# Nanobody mutations against a cyclophilin TM1367-like protein

The target is a cyclophilin TM1367-like domain-containing protein from unclassified Candidatus Omnitrophota.

Target sequence: MDVSFQFGSLAVKAKFNDSNVAQVIYSALPIHSKVNRWGDEIYFEIPEKLPLESGTLNVKIGDIGYWPEGACLCLFFGKTPASIDECPRPASEVTIVGTFTASLDTLRKVVSGIKVQVLKG

Starting nanobody, numbered sequentially along the chain: EVQLVESGGGLVQAGGSLRLSCVASGIRLVISTLAWYRQPPGNERDWVATILGRYIEYADSVKGRFTVSRDNAKNTLYLQMNSLEPEDTATYYCWDKNRDIWGQGTLVTVSS

Here is the predicted structure of the unmutated complex.
């Protein structure tokens, strides 16, 4: 399922997987929210409150996660404060809902408070 | 607009315990990177602890004695302080890192 993130004027292309969480979120698009940063992680609230589906702390650069405790989508692009090596590590378990493609330098310009839209296509 | 209000400070004997609260309005605390800081009289603010989700870090000086927790239903951050020492005397502040907003502080005095 093709998805895009609009962070201000920046467009990031993404693809949602076929997980139940990803399908529910996709059906609810468009979504408008505000960015939060946590190291090299962008996260933001969505309206949907969904359960954890095959949760993990082991995420890769380019993964999109759903964080049930915060009801947030998360984009991982580098080390977070919870990281034990060079890989990203979320604050709590997430469900992997997809992947995105963007440069690290591009995403580092996305700061807390910037508006985000999540769109189909 | 986000507001943070600390409470629970007071006078306590050395070796005692005290629980601080930080009540938030205007945001959900569960999604915030939150910290406790303290300012001893005549000194700068010192970091005490940070929390996001279930990730918590403590300053070495308080590790094992202080515990951070969050009640999402009450939108409240807590600092449980045990085995208090006179050196823990300070004004304690909560801080929302995402928005750079501080509470007004609550004074803790630990007497011998």
């Amino acid at each position: 399922m093709d998805v895009s993130f609009q962070f201000g004027s920046l467009a990031v292309k993404a693809k949602f997987n076929d997980s139940n969480v990803a399908q529910v979120i996709y059906s609810a698009l468009p979504i408008h929210s505000k960015v939060n940063r946590w190291g090299d992680e962008i996260y933001f609230e969505i309206p949907e409150k969904l359960p954890l589906e095959s949760g993990t702390l082991n995420v890769k650069i380019g993964d999109i996660g759903y964080w049930p405790e915060g009801a947030c989508l998360c984009l991982f692009f580098g080390k977070t404060p919870a990281s034990i090596d060079e890989c990203p590590r979320p604050a709590s378990e997430v469900t992997i809902v997809g992947t995105f493609t963007a440069s690290l330098d591009t995403l580092r310009k996305v700061v807390s408070g910037i508006k985000v839209q999540v769109l189909k296509g | 607009e986000v507001q943070l209000v600390e409470s629970g400070g007071g006078l306590v004997q050395a070796g005692g315990s005290l629980r601080l609260s930080c009540v938030a309005s205007g945001i959900r605390l569960v999604i915030s990177t939150l910290a406790w800081y303290r300012q001893p009289p005549g000194n700068e603010r010192d970091w005490v602890a940070t929390i996001l989700g279930r990730y918590i870090e403590y300053a070495d000086s308080v590790k094992g004695r202080f515990t951070v927790s969050r009640d999402n239903a009450k939108n409240t951050l807590y600092l449980q302080m045990n085995s208090l020492e006179p050196e823990d005397t300070a004004t304690y502040y909560c801080w929302d890192k995402n928005r750079d907003i501080w509470g007004q502080g609550t004074l803790v005095t630990v007497s011998s």

All structures and outcomes here are computed predictions, and none has been confirmed by experiment.

## Y55W

In CDR2, Y55 rests against target W38, P81, A82 and A91 and hydrogen-bonds to the P81 backbone. With tryptophan here, the nanobody is expected to be a much weaker binder. No reliable pose emerges, perhaps because the larger ring fits poorly and lacks the tyrosine hydroxyl.

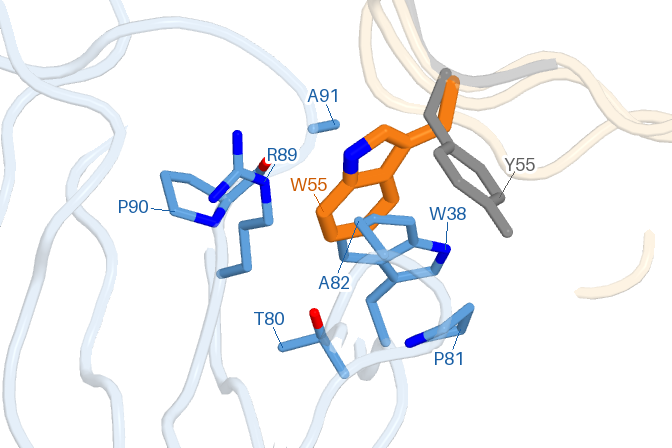
Y55W overlaid on the earlier pose near target W38, P81, A82 and A91, with the old side chain gray, the new one orange and target residues blue. Throughout, dashed lines are the polar contacts of just the one model drawn; the text counts only contacts that most of the models share.

## L52Y

L52, also in CDR2, lies against target W38, Y43 and A91. A tyrosine is expected to make a far weaker binder, and its placement on the target is uncertain. The rigid ring may be too bulky beside two aromatic target side chains.

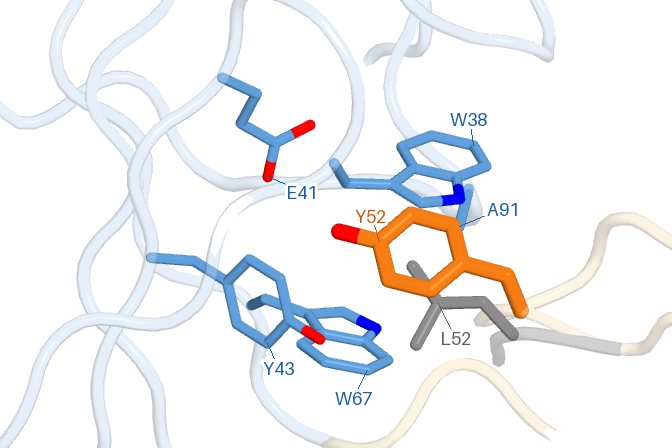
L52Y overlaid on the earlier pose near target W38, Y43 and A91.

## G53A

G53 in CDR2 only grazes target W67, E69 and S92. The alanine variant is expected to be a weaker binder. Both A53 and binder I31 now contact target W67, but binder R54 loses its backbone hydrogen bond to target S92. Even a methyl group seems to disturb the loop.

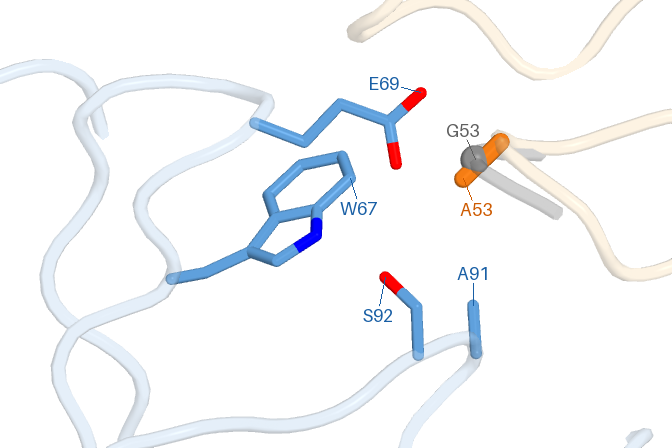
G53A beside target W67, E69 and S92.

## R28L

R28 in CDR1 forms a salt bridge with target E45 and a hydrogen bond to the backbone of target G70. Substituting leucine gives what is expected to be a much weaker binder, with no dependable pose. Leucine can supply neither polar interaction, which probably accounts for the loss.

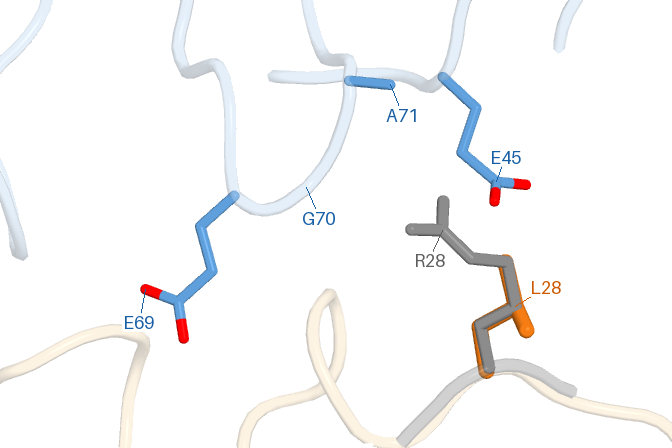
R28L overlaid on the earlier pose near target E45 and G70.

## G53P

Proline replaces the glycine that skims target W67, E69 and S92. A far weaker binder is expected, and the complex cannot be modelled with confidence. Proline adds bulk and restricts the backbone, either of which could distort CDR2.

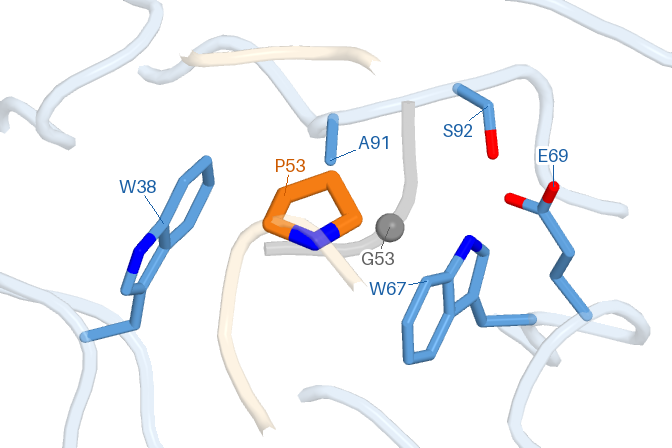
G53P with target W38, W67, E69 and S92.

## Y55L

This mutation removes the aromatic ring that meets target W38, P81, A82 and A91. The variant is expected to be a much weaker binder and has no well-defined pose. Together with Y55W, this suggests that the site needs tyrosine's particular shape or hydroxyl, beyond simple hydrophobicity.

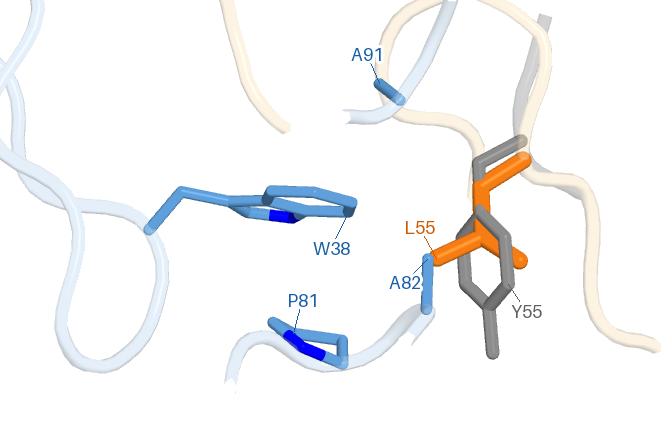
Y55L overlaid on the earlier pose near target W38, P81, A82 and A91.

## G53T

Threonine puts a branched, polar side chain where G53 lightly contacts target W67, E69 and S92. The result is expected to be a far weaker binder. Its pose is unreliable, and branching so close to the backbone may crowd the loop.

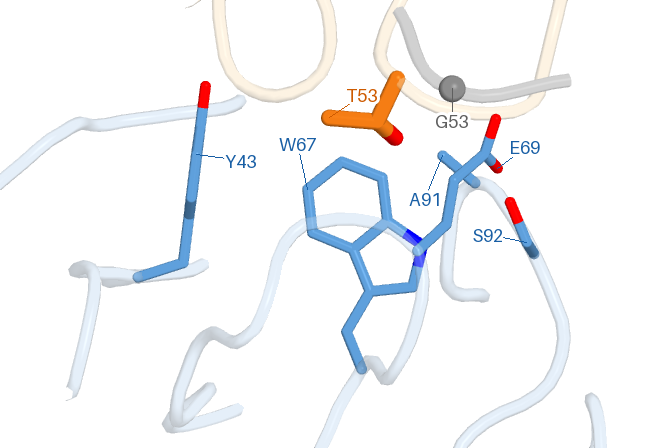
G53T overlaid on the earlier pose near target W67, E69 and S92.

## L52E

Glutamate takes the place of the leucine seated on target W38, Y43 and A91. This variant is expected to be a much weaker binder, and no trustworthy pose is found. The cost of burying a charge against this largely nonpolar patch is a likely cause.

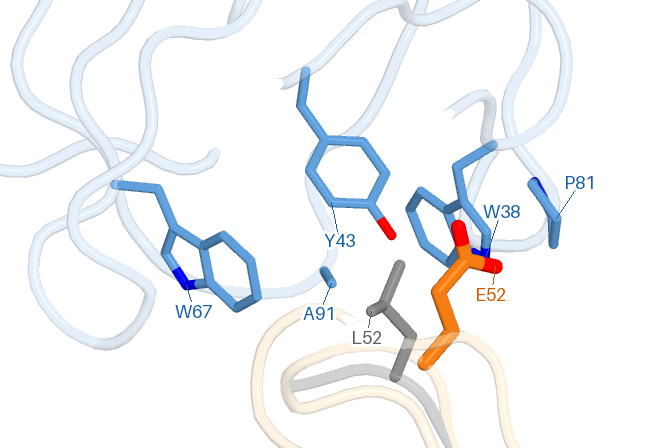
L52E overlaid on the earlier pose near target W38, Y43 and A91.

## V30N

V30 in CDR1 leans on target E69. With asparagine, a far weaker binder is expected. The pose is too uncertain to assign new contacts, but a polar amide may be a poor substitute for valine's compact nonpolar surface.

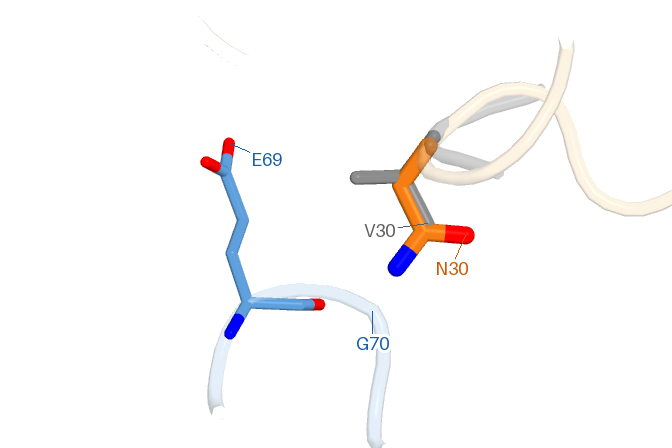
V30N overlaid on the earlier pose near target E69 and G70.

## I31V

I31 in CDR1 hydrogen-bonds through its backbone to target Y43 and sits against target E45 and G70. The valine variant is expected to be a stronger binder and becomes the working design. V31 keeps the same contacts, so they do not explain the gain. A side chain one carbon smaller may simply settle more easily.

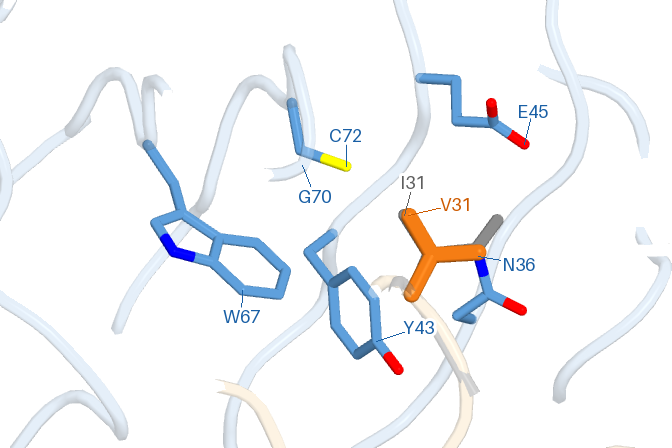
I31V among target Y43, E45, W67 and G70.

## S32K

S32 in CDR1 makes only glancing contact with target Y43. Lysine is expected to yield a much weaker binder than the working design, and leaves the pose unresolved. There may be too little room for a long, charged side chain.

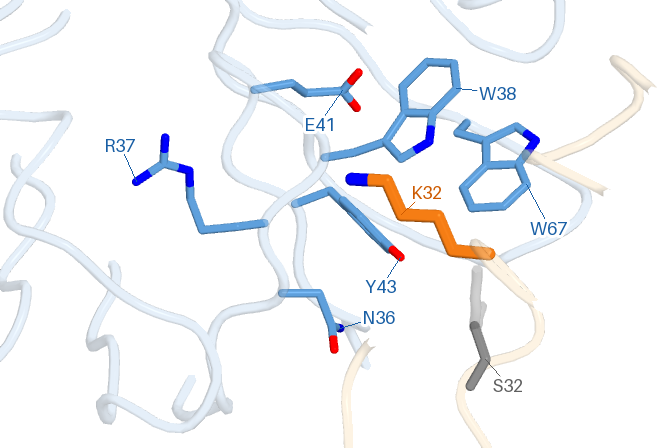
S32K overlaid on the earlier pose near target W38, E41 and Y43.

## N98Y

N98 in CDR3 hydrogen-bonds to target N36 and Y43. Changing it to tyrosine is expected to produce a far weaker binder, for which no convincing pose appears. The large ring probably cannot reproduce the bonding geometry of the short amide.

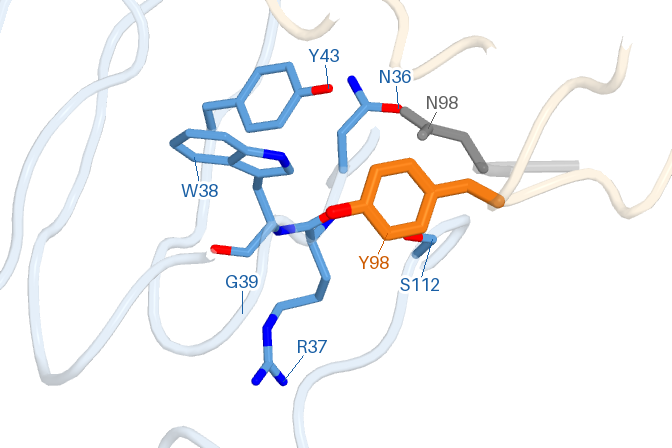
N98Y overlaid on the earlier pose near target N36 and Y43.

## R54G

In the working design, R54 in CDR2 hydrogen-bonds through its backbone to target S92; its initial salt bridge with target E69 is no longer seen. With glycine, the nanobody is expected to be a stronger binder, and the mutation is carried forward alongside I31V. G54 retains the bond to target S92 and adds a backbone-to-backbone hydrogen bond with target A91. Glycine's flexibility plausibly lets the two loops align more closely.

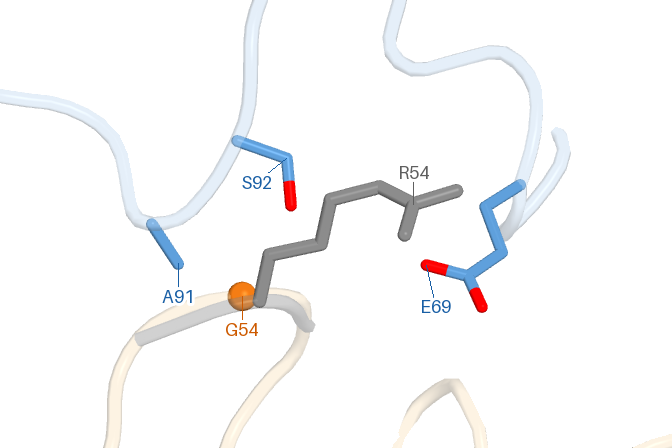
R54G beside target E69, A91 and S92.

## E57D

E57 in CDR2 has no persistent contact with the target. Shortening it to aspartate is expected to give an equally strong binder, or nearly so, and the mutation is not kept. D57 also lacks a stable contact, consistent with a position outside the interface.

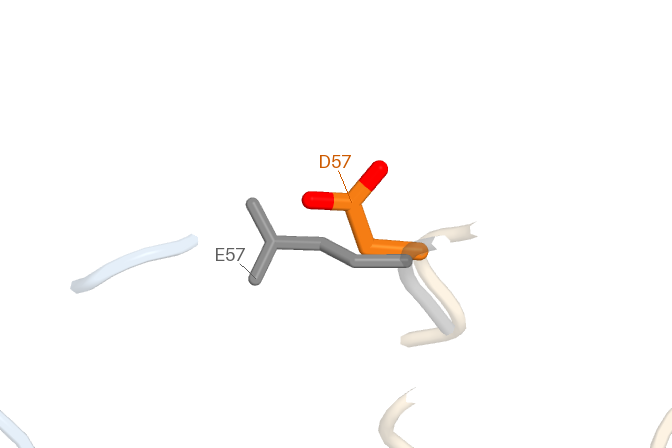
E57D, with no target residue near enough to be drawn.

## S32K

Lysine again replaces the serine that brushes target Y43, now in the I31V+R54G working design. The variant is expected to be a much weaker binder and lacks a reliable pose. The same result in both backgrounds points to a local problem with lysine's size or charge.

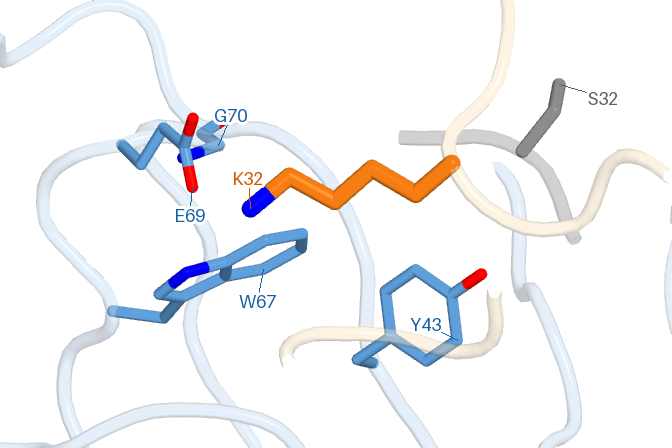
S32K overlaid on the earlier pose near target Y43, W67 and E69.

## G53Y

G53 now lies just within reach of target W67, E69, A91 and S92. A tyrosine here is expected to make a far weaker binder. Y53 presses against all four residues and hydrogen-bonds to E69, while binder N98 and R99 gain contacts with target N36. However, binder V30 loses its packing against target W67 and E69, and binder R28 loses a hydrogen bond to the E69 backbone. The ring appears to make its contacts at the expense of CDR1.

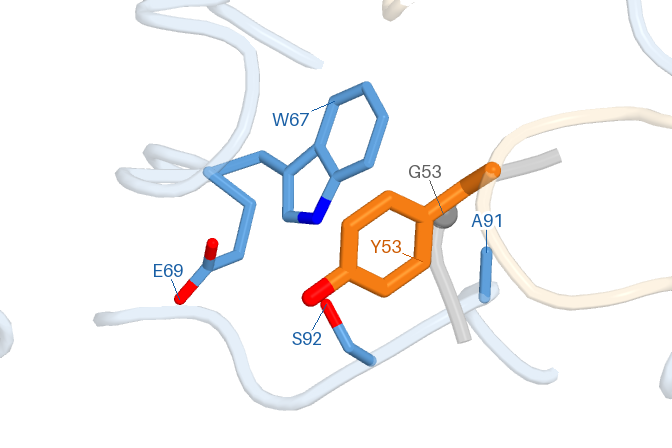
G53Y among target W67, E69, A91 and S92.

## N98Q

Glutamine lengthens by one carbon the side chain that bridges target N36 and Y43. A weaker binder is expected. Q98 bonds only to Y43, and binder R28 loses its bond to the backbone of target E69. As with N98Y, the likely explanation is that asparagine's short reach suits both partners at once.

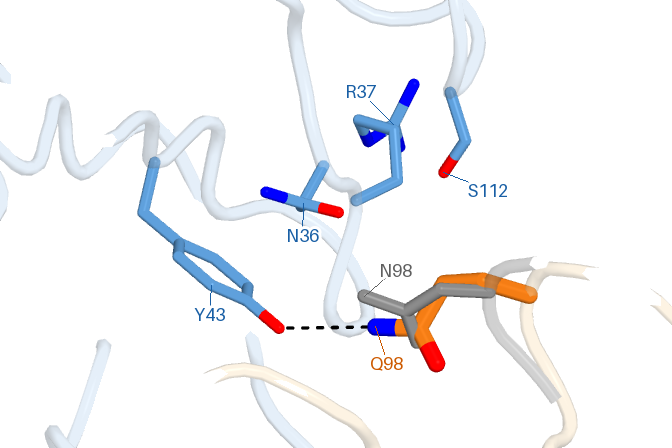
N98Q near target N36 and Y43.

## L52M

Methionine replaces the leucine nestled against target W38, Y43 and A91. The variant is expected to be about as strong a binder as the working design, which retains leucine. M52 keeps target W38 and Y43 and exchanges A91 for W67, while binder R28 loses its bond to the target E69 backbone. A flexible nonpolar chain seems acceptable where tyrosine and glutamate are not.

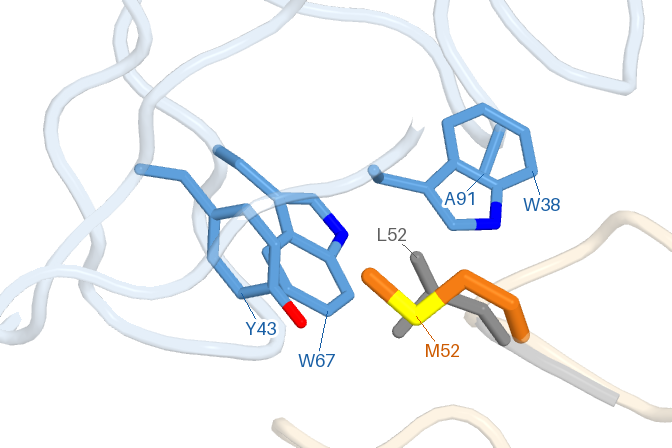
L52M with target W38, Y43, W67 and A91.

## V30N

In the I31V+R54G working design, V30 contacts both W67 and E69 of the target. Asparagine is expected to give a weaker binder and is not adopted. N30 hydrogen-bonds to the target G70 backbone, and binder V31 reaches target C72. Meanwhile, binder R28 loses its bonds to the backbone of target E69 and G70, and binder L52 loses contact with target Y43. The amide may compete with R28 while giving up valine's packing, although the penalty is smaller than in the starting design.

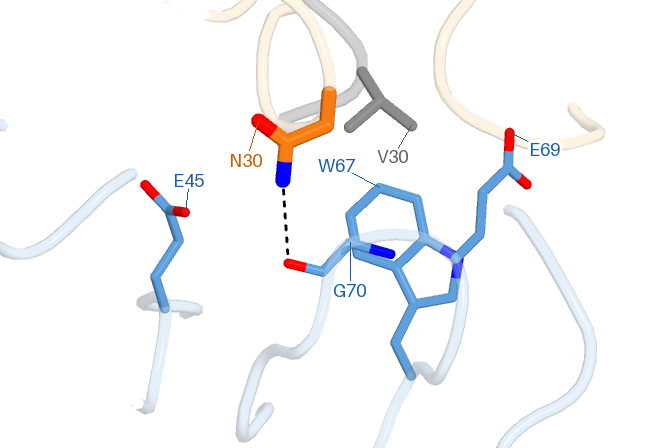
V30N near target W67, E69 and G70.

## Final design and target preferences

The best design carries I31V+R54G. It is expected to be a much stronger binder than the starting nanobody, and its interface is predicted with confidence.

Final sequence: EVQLVESGGGLVQAGGSLRLSCVASGIRLVVSTLAWYRQPPGNERDWVATILGGYIEYADSVKGRFTVSRDNAKNTLYLQMNSLEPEDTATYYCWDKNRDIWGQGTLVTVSS

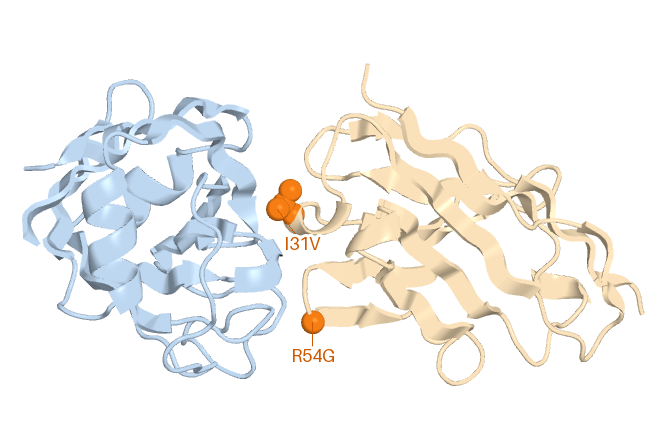
The final complex, with the target pale blue, the binder pale orange and the I31V+R54G positions as orange spheres.

In CDR1, the predictions favor arginine at 28 to engage target E45 and the E69 and G70 backbone, with compact nonpolar valines at 30 and 31. In CDR2, they favor leucine or methionine at 52 against target W38 and Y43, and tyrosine at 55 against target W38, P81, A82 and A91. Glycine is preferred at 53 and 54, in a loop where binder G54 and Y55 both bond to the backbone of target A91. In CDR3, asparagine at 98 bridges target N36 and Y43. Framework R70 and N72 also make polar contacts with target E69, although no variant tests their importance.

The predictions disfavor every side chain tried at binder position 53, even those that add contacts. They also argue against leucine at 28, asparagine at 30, lysine at 32, tyrosine or glutamate at 52, tryptophan or leucine at 55, and longer residues at 98. Overall, they favor preserving the polar and aromatic anchors while keeping the residues at 31, 53 and 54 small.